A surface rich in methionine, with charged and polar side chains close by, asks a binder to cover flexible, oily groups without stranding a charge away from water. That was the problem posed by this site on the hemerythrin HHE cation-binding protein from Gammaproteobacteria.

Target sequence: MTTILDFMTEKHRACDDAFAAAEEAVSLNEWQTATEQWRLFSDELKSHLEMEELVLFPRFEEATGNSNGPTNMMRMEHQQMLALSHQIESALSAEQDEEFLGLSETLMVLMQQHNMKEEQVLYPMADQSIPQAGETIEAMNKI

Starting minibinder, 63 residues: QEDAEEKIELQLNFMSFAEEFFEEQERREEEEHGRGGGRERRRRYKYVLLAISLMALDFALLL

This is the structural model for those sequences.
């Protein structure tokens, strides 16, 4: 039986892989590849954040009776990640490798810290709090 | 500066919630299965919570 932790961790790795590929492409000045990989990253990130904010976080808040805890931190970090992603998109469109790589380093650190909190703490709590993880995973897949 | 202060507050709320959550799970496991079941879990989360605290300090200094 797939857990929320297993399902969402796989989504994090997919984001990480596309992000790393985009960074590598920029460092090699392969702008077509960078644009393709960035689009994959952006699509995966958007899907992941929507799964959390529309399904997982509300269900976690309901199951624990608390909406003023870890999910508020995660929502704030989601906004930081999206804002930084938009800045990176501007650098990508202008083919500005130094600006792209500087901003992408900041986003990488933010994502690593964000993912660690979710994978090590939030997702395990969700698996223990939300009954029948399969139903929640199915709902997230329909987003 | 205001974003860094808000993030630190949210991080402390995150850590407080997680600590209470796992303490409650330990109590529940002790009532059902006897002592010992929750100690390993609490040990692992102690190190994670410390890492999160250090990251919050680094992130605030970055801003």
């Amino acid at each position: 039986m797939t857990t929320i932790l297993d399902f969402m961790t796989e989504k994090h790795r997919a984001c990480d892989d596309a992000f790393a590929a985009a960074e590598e492409a920029v460092s090699l000045n392969e702008w077509q590849t960078a644009t393709e990989q960035w689009r994959l990253f952006s699509d995966e990130l958007k899907s992941h954040l929507e799964m959390e904010e529309l399904v997982l976080f509300p269900r976690f808040e309901e199951a624990t009776g608390n909406s003023n805890g870890p999910t508020n931190m995660m929502r704030m970090e989601h906004q930081q990640m999206l804002a930084l992603s938009h800045q990176i998109e501007s650098a990508l469109s202008a083919e500005q490798d130094e600006e792209f790589l500087g901003l992408s380093e900041t986003l990488m650190v933010l994502m690593q810290q964000h993912n660690m909190k979710e994978e090590q703490v939030l997702y395990p709590m969700a698996d223990q709090s939300i009954p029948q993880a399969g139903e929640t995973i199915e709902a997230m897949n329909k987003i | 500066q205001e974003d860094a202060e808000e993030k630190i507050e949210l991080q402390l709320n995150f850590m407080s919630f997680a600590e209470e959550f796992f303490e409650e799970q330990e109590r529940r496991e002790e009532e059902e299965h006897g002592r010992g079941g929750g100690r390993e879990r609490r040990r692992r989360y102690k190190y994670v919570l410390l890492a999160i605290s250090l990251m919050a300090l680094d992130f605030a200094l970055l801003l």

All structures and binding effects here were computed rather than measured, and may be mistaken.

The binder's first helix ran from target M73 and M76 toward M125, while its second lay against target Q113, M116, K117 and Q120. Each trial was made from the baseline, the best design up to that point, and compared with it.

## Trial 1

F14->M with F21->I gave a far poorer predicted binder. On the first helix, binder F14 had nestled among target P70, M73, M74, K117 and V121, and binder F21 had covered target M125 and Q128. The variant could not be placed reliably, leaving its contacts unknown. Both replacements were hydrophobic, which suggested that ring size or shape mattered at one position or both.

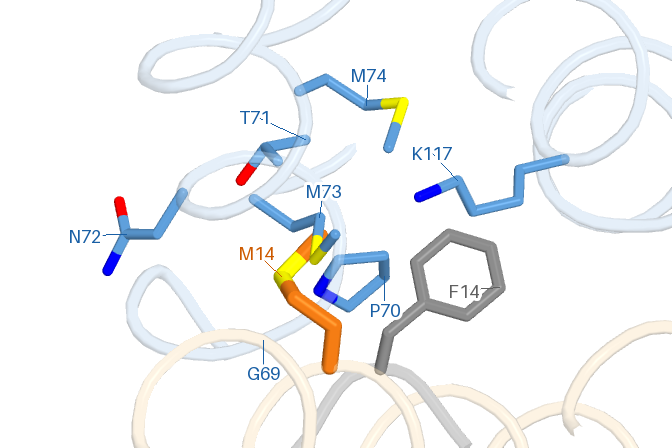
F14->M laid onto the earlier pose, with the old side chain gray, the new one orange, and target residues including P70, M73 and K117 blue. Only one of the repeated predictions is pictured each time, with dashes for its possible hydrogen bonds; some don't hold up in repeat predictions, and the text doesn't count them.

## Trial 2

M55->E and F59->Q, both on the second helix, were favored by the calculation. Binder M55 had rested against target Q113 and M116; the glutamate instead formed a salt bridge with target K117, despite the nearby negative charge of target E77. Binder position 59 made no lasting contact in either form.

The pose shifted, bringing binder V48 onto target M116 and K117, while binder K7 left target M73 and binder Q11 lost its hydrogen bond to target K117. The salt bridge plausibly helped, though neither swap was tested alone. Both entered the baseline.

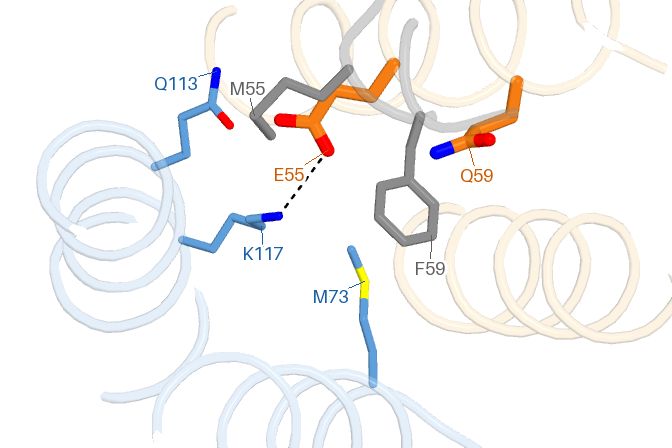
M55->E and F59->Q, with the old binder laid onto the new pose and target M73, Q113 and K117 drawn.

## Trial 3

F22->L plus I52->V brought a large predicted loss. Binder F22 had reached target M125, whereas leucine found no stable partner. On the second helix, valine preserved the isoleucine's contact with target K117. Binder F17 and F21 also came away from target T64 and Q128, respectively, so the smaller side chains may have altered how the first helix sat.

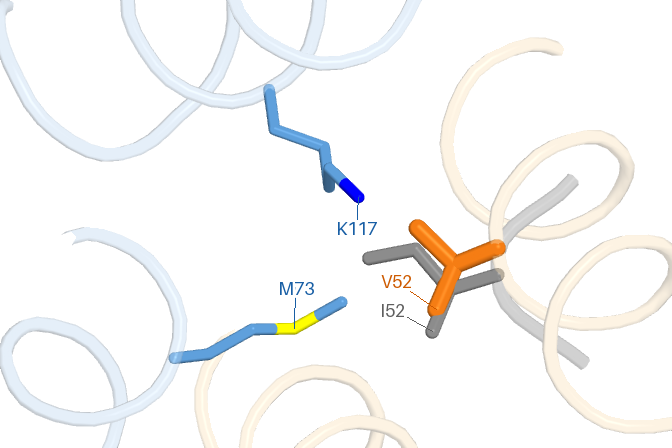
I52->V beside target M73 and K117.

## Trial 4

With F21->M and E55->D, the design was inferior by the score. Methionine kept the ring's contact with target M125 but traded target Q128 for V121. Aspartate retained both the salt bridge to target K117 and the proximity to target E77. Elsewhere, binder F17 lost target T64 and N66, and binder F22 moved from target M125 to V121. Poorer coverage of the patch's edge was a possible cause.

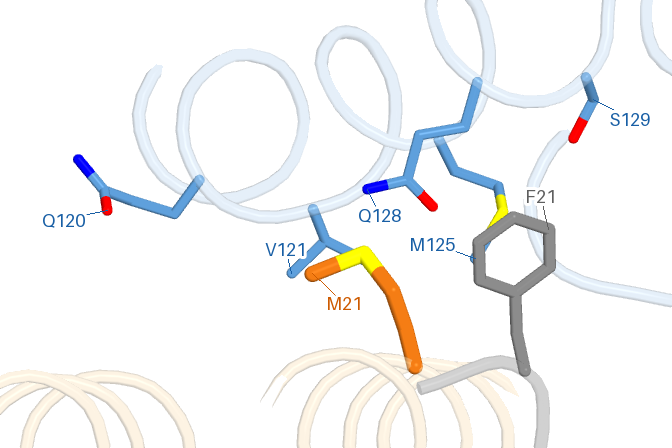
F21->M near target V121, M125 and Q128.

## Trial 5

L10->A together with F22->Y made a better predicted binder. Binder L10 had touched target N72, M73 and M76, of which alanine kept only M73. Tyrosine stayed on target M125, added packing against target V121 and hydrogen-bonded to that residue's backbone. Its hydroxyl may have anchored the ring, although a benefit from the smaller alanine could not be excluded. Both swaps were carried forward.

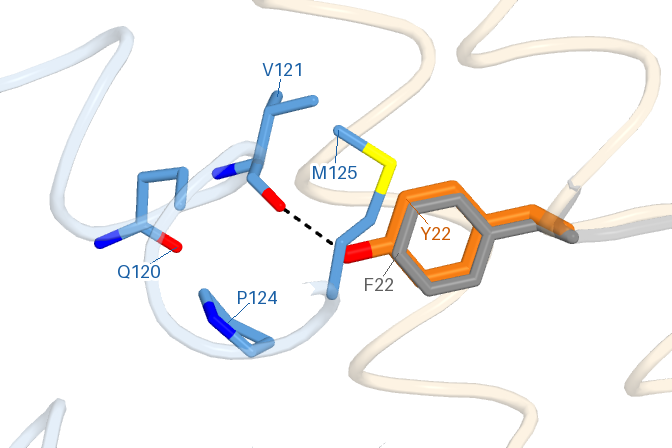
F22->Y with target Q120, V121, P124 and M125.

## Trial 6

E6->V and Q11->V were disfavored by the calculation. The valines kept their predecessors' partners, target M76 and M73 respectively, but binder Y22 and V48 stopped packing against target V121. Binder E55 moved clear of target E77 without rescuing the result. Valine branches close to the backbone and generally suits helices poorly, which may have unsettled the first helix.

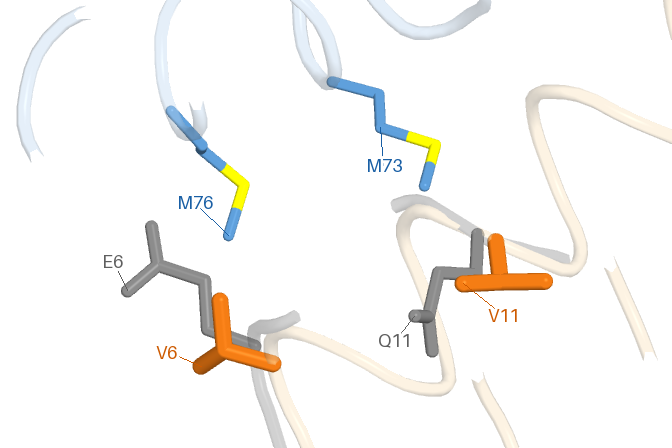
E6->V and Q11->V beside target M73 and M76.

## Trial 7

Pairing A10->V with Y45->L produced a predicted loss. Valine reached target M76 as well as M73. On the second helix, leucine settled against target V121, where tyrosine had only grazed target Q120 and V121. Binder Y22 gained a hydrogen bond to the backbone of target M125, while binder N13 lost one to the backbone of target N68. These mostly added contacts did not explain the loss.

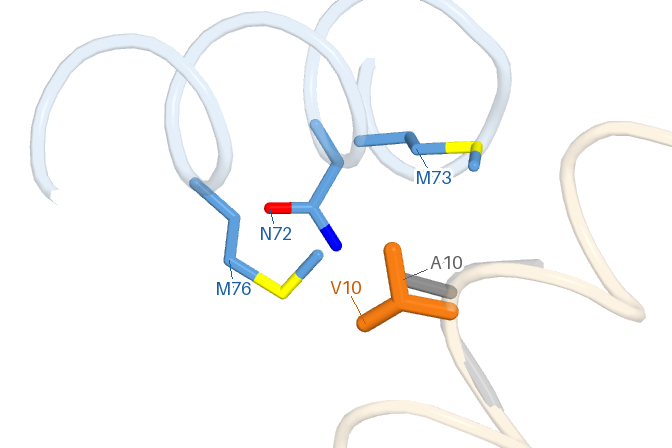
A10->V near target N72, M73 and M76.

## Trial 8

Y22->M with E55->D was far inferior by the score. Methionine merely brushed target V121, giving up the tyrosine's backbone hydrogen bond and its packing on target M125. Aspartate still paired with target K117 near E77, and also touched target Q113. Since the salt bridge survived, the missing tyrosine seemed the likelier cause, but aspartate had also been part of the loss in trial 4.

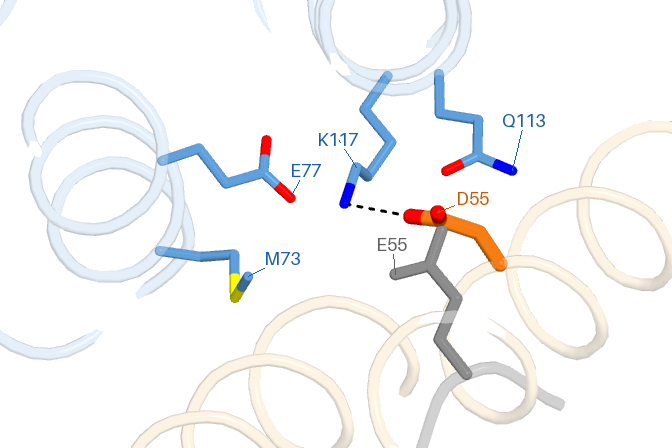
E55->D among target M73, E77, Q113 and K117.

## Trial 9

Y22->S and E55->Q were strongly disfavored by the calculation. No trustworthy pose emerged. Serine lacked the reach of the ring that had covered target V121 and M125, and neutral glutamine could not reproduce the salt bridge with target K117. Either change, or both, could have been responsible.

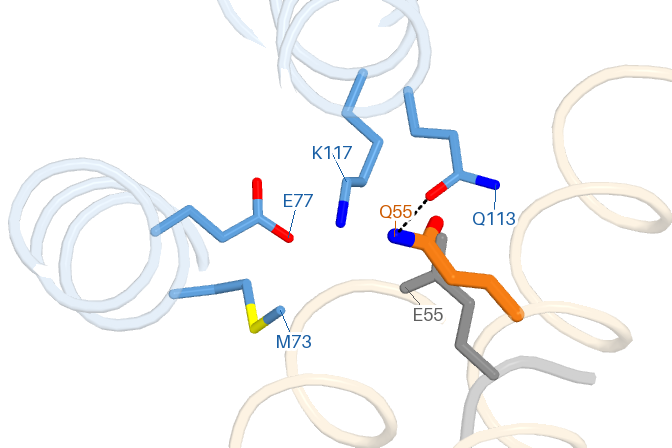
E55->Q with target E77, Q113 and K117.

## Trial 10

The variant carrying F17->L and R44->T was a much poorer predicted binder. Binder F17 had spanned target F60, T64, N66, P70 and M125; leucine reached only P70 and M125. Binder position 44 skimmed target Q120 before and after. Binder Y22 also lost its hydrogen bond and packing with target V121. The contacts suggested that leucine was too small to bridge this part of the site.

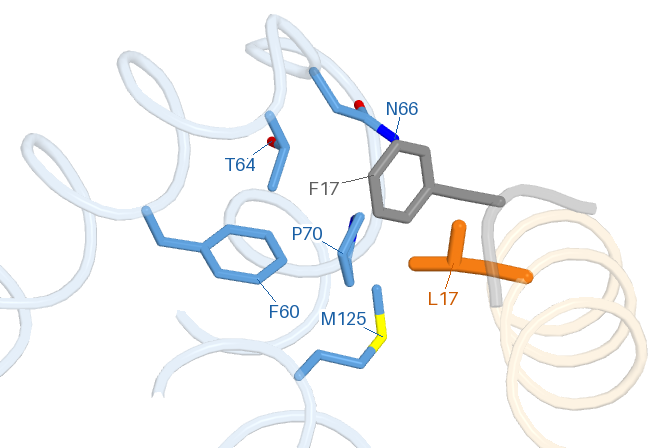
F17->L among target F60, T64, N66, P70 and M125.

## Trial 11

K7->L combined with N13->Y led to a large predicted loss. Leucine packed against target M76 and Q80, which lysine had scarcely reached. Tyrosine, however, forfeited the asparagine's hydrogen bond to the backbone of target N68 and found no steady replacement, and binder Y22 lost its hold on target V121. A short amide may have suited the target's loop better than a bulky ring.

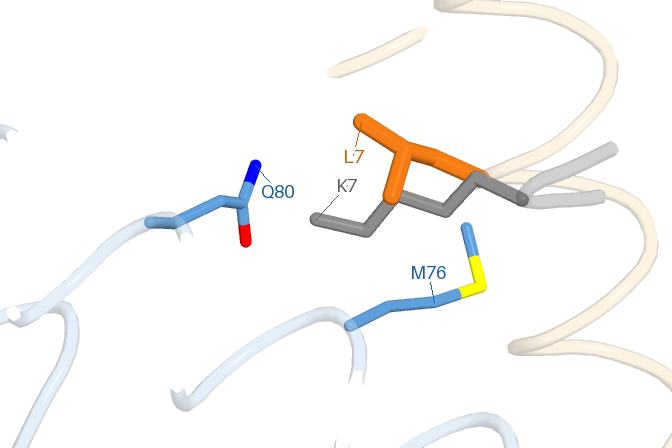
K7->L beside target M76 and Q80.

## Trial 12

F17->K and F21->Y left the design far inferior by the score. Its placement was too uncertain to assign contacts. In the old pose, lysine would have brought a charge into the largely nonpolar patch around target F60, P70 and M125. That seemed more disruptive than adding a hydroxyl near target M125 and Q128, but the trial could not separate the two.

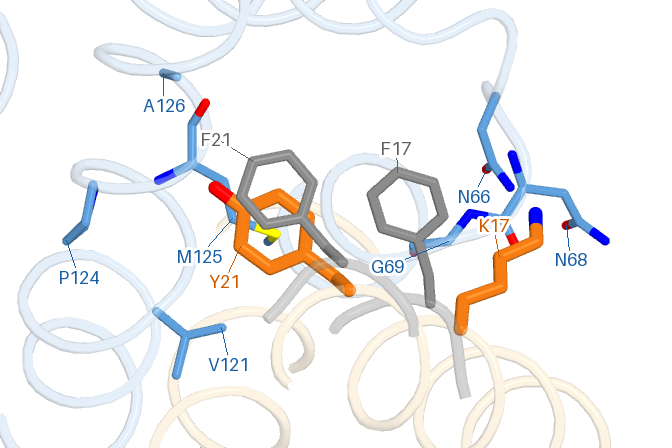
F17->K and F21->Y laid onto the earlier pose, near target N66, V121, P124 and M125.

## Trial 13

Y22->D plus Q25->S yielded a far poorer predicted binder. Again there was no dependable pose. Binder Y22 had engaged target V121 and M125, whereas binder Q25 had only grazed target Q128. Putting a short, charged side chain beside nonpolar target residues was therefore the more plausible liability.

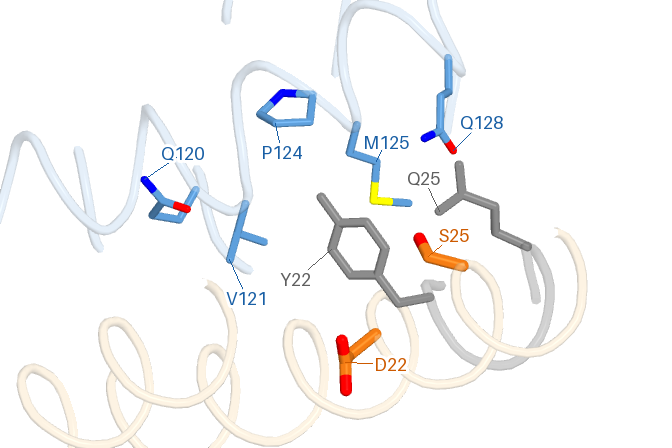
Y22->D and Q25->S with target V121, M125 and Q128.

## Trial 14

K7->E with F14->R was heavily disfavored by the calculation. The variant had no reliable placement. Binder K7 had made only glancing contact with target M76 and Q80, but binder F14 had been surrounded by target P70, M73, M74, K117 and V121. Arginine there would probably have buried a positive charge beside the target's lysine.

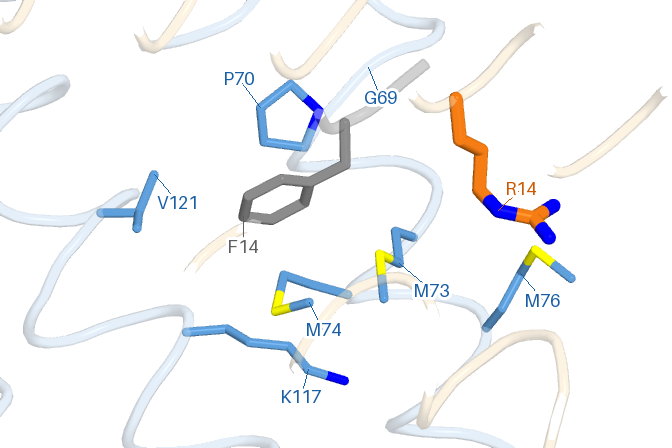
F14->R laid onto the earlier pose, among target P70, M73, M74, K117 and V121.

## Trial 15

Q11->A and L50->E delivered a predicted gain. Alanine kept the glutamine's contact with target M73, and binder position 50 had no persistent partner in either form, so the contacts offered no explanation. Alanine's preference for helices, or a more polar surface on the second helix, might have helped. Both swaps joined the baseline.

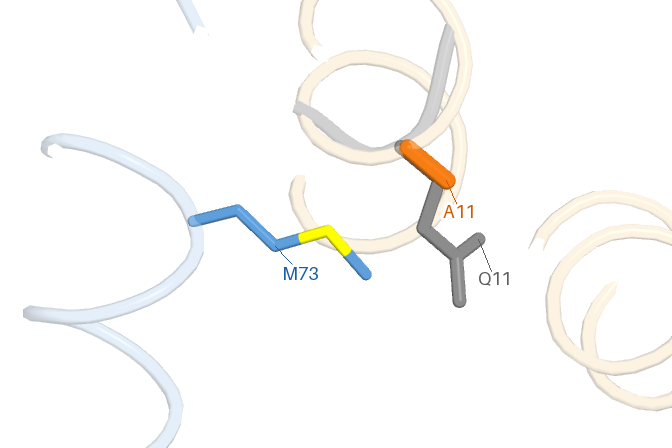
Q11->A beside target M73.

## Trial 16

I8->L with K46->D resulted in a large predicted loss. Neither position, one on each helix, touched the target steadily before or after. Yet binder Y22 lost its hydrogen bond to target V121 and its packing on target M125, and binder V48 left target V121, although binder R28 gained a hydrogen bond to target Q128.

Binder A18 and F21 picked up target V121 and P124, respectively, as they had in the large losses of trials 3, 8, 10 and 11. This hinted at an indirect shift into a less favorable seating.

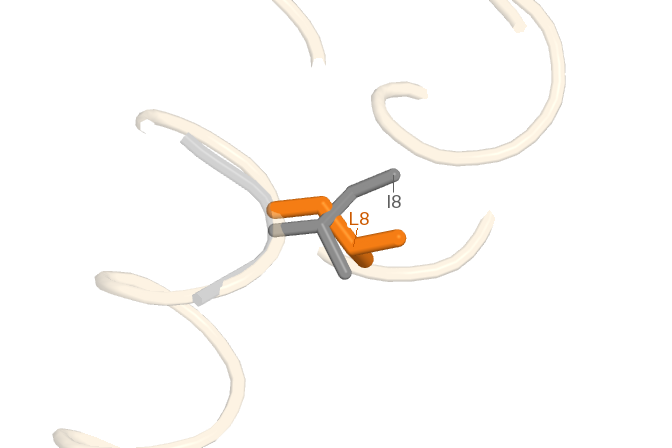
I8->L, with no target residue near enough to be drawn.

## The final design

The design from trial 15 was the best overall and a far better predicted binder than the start, with a confidently modelled interface. It carried L10->A, Q11->A, F22->Y, L50->E, M55->E and F59->Q.

Final sequence: QEDAEEKIEAALNFMSFAEEFYEEQERREEEEHGRGGGRERRRRYKYVLEAISLEALDQALLL

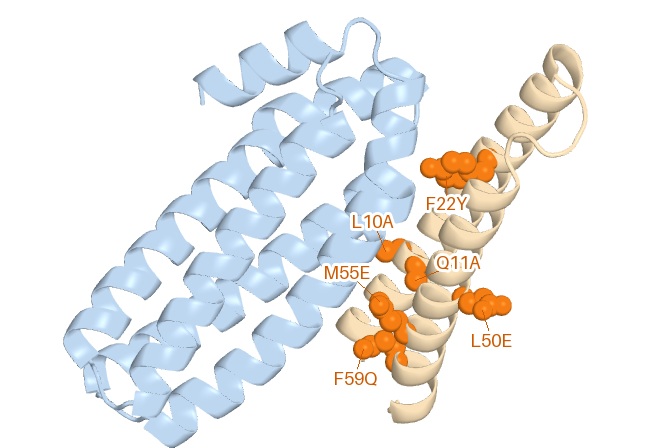
The final complex, with the target pale blue, the binder pale orange and side chains that differ from the start as orange spheres.

## What the predictions favored

The predictions favored an aromatic face on the binder's first helix: F14 among target P70, M73, M74 and V121; F17 stretching from target F60 to M125; and F21 over target M125 and Q128. Hydrogen bonds to the target backbone flanked it, from binder N13 to target N68 and from binder Y22 to target V121. Alanines sufficed at binder positions 10 and 11, opposite target M73.

On the second helix, the favored arrangement set binder V48 and I52 against target K117, with binder E55 meeting its charge. Aspartate made the same salt bridge but appeared only in disfavored designs.

Because swaps came in pairs, each single-position preference remained an inference. The predictions argued most consistently against replacing the interface aromatics with charged, small or even other hydrophobic, nonaromatic side chains. They also cautioned against valines early in the first helix, and against assuming that extra packing would help or that a swap outside the interface would be harmless.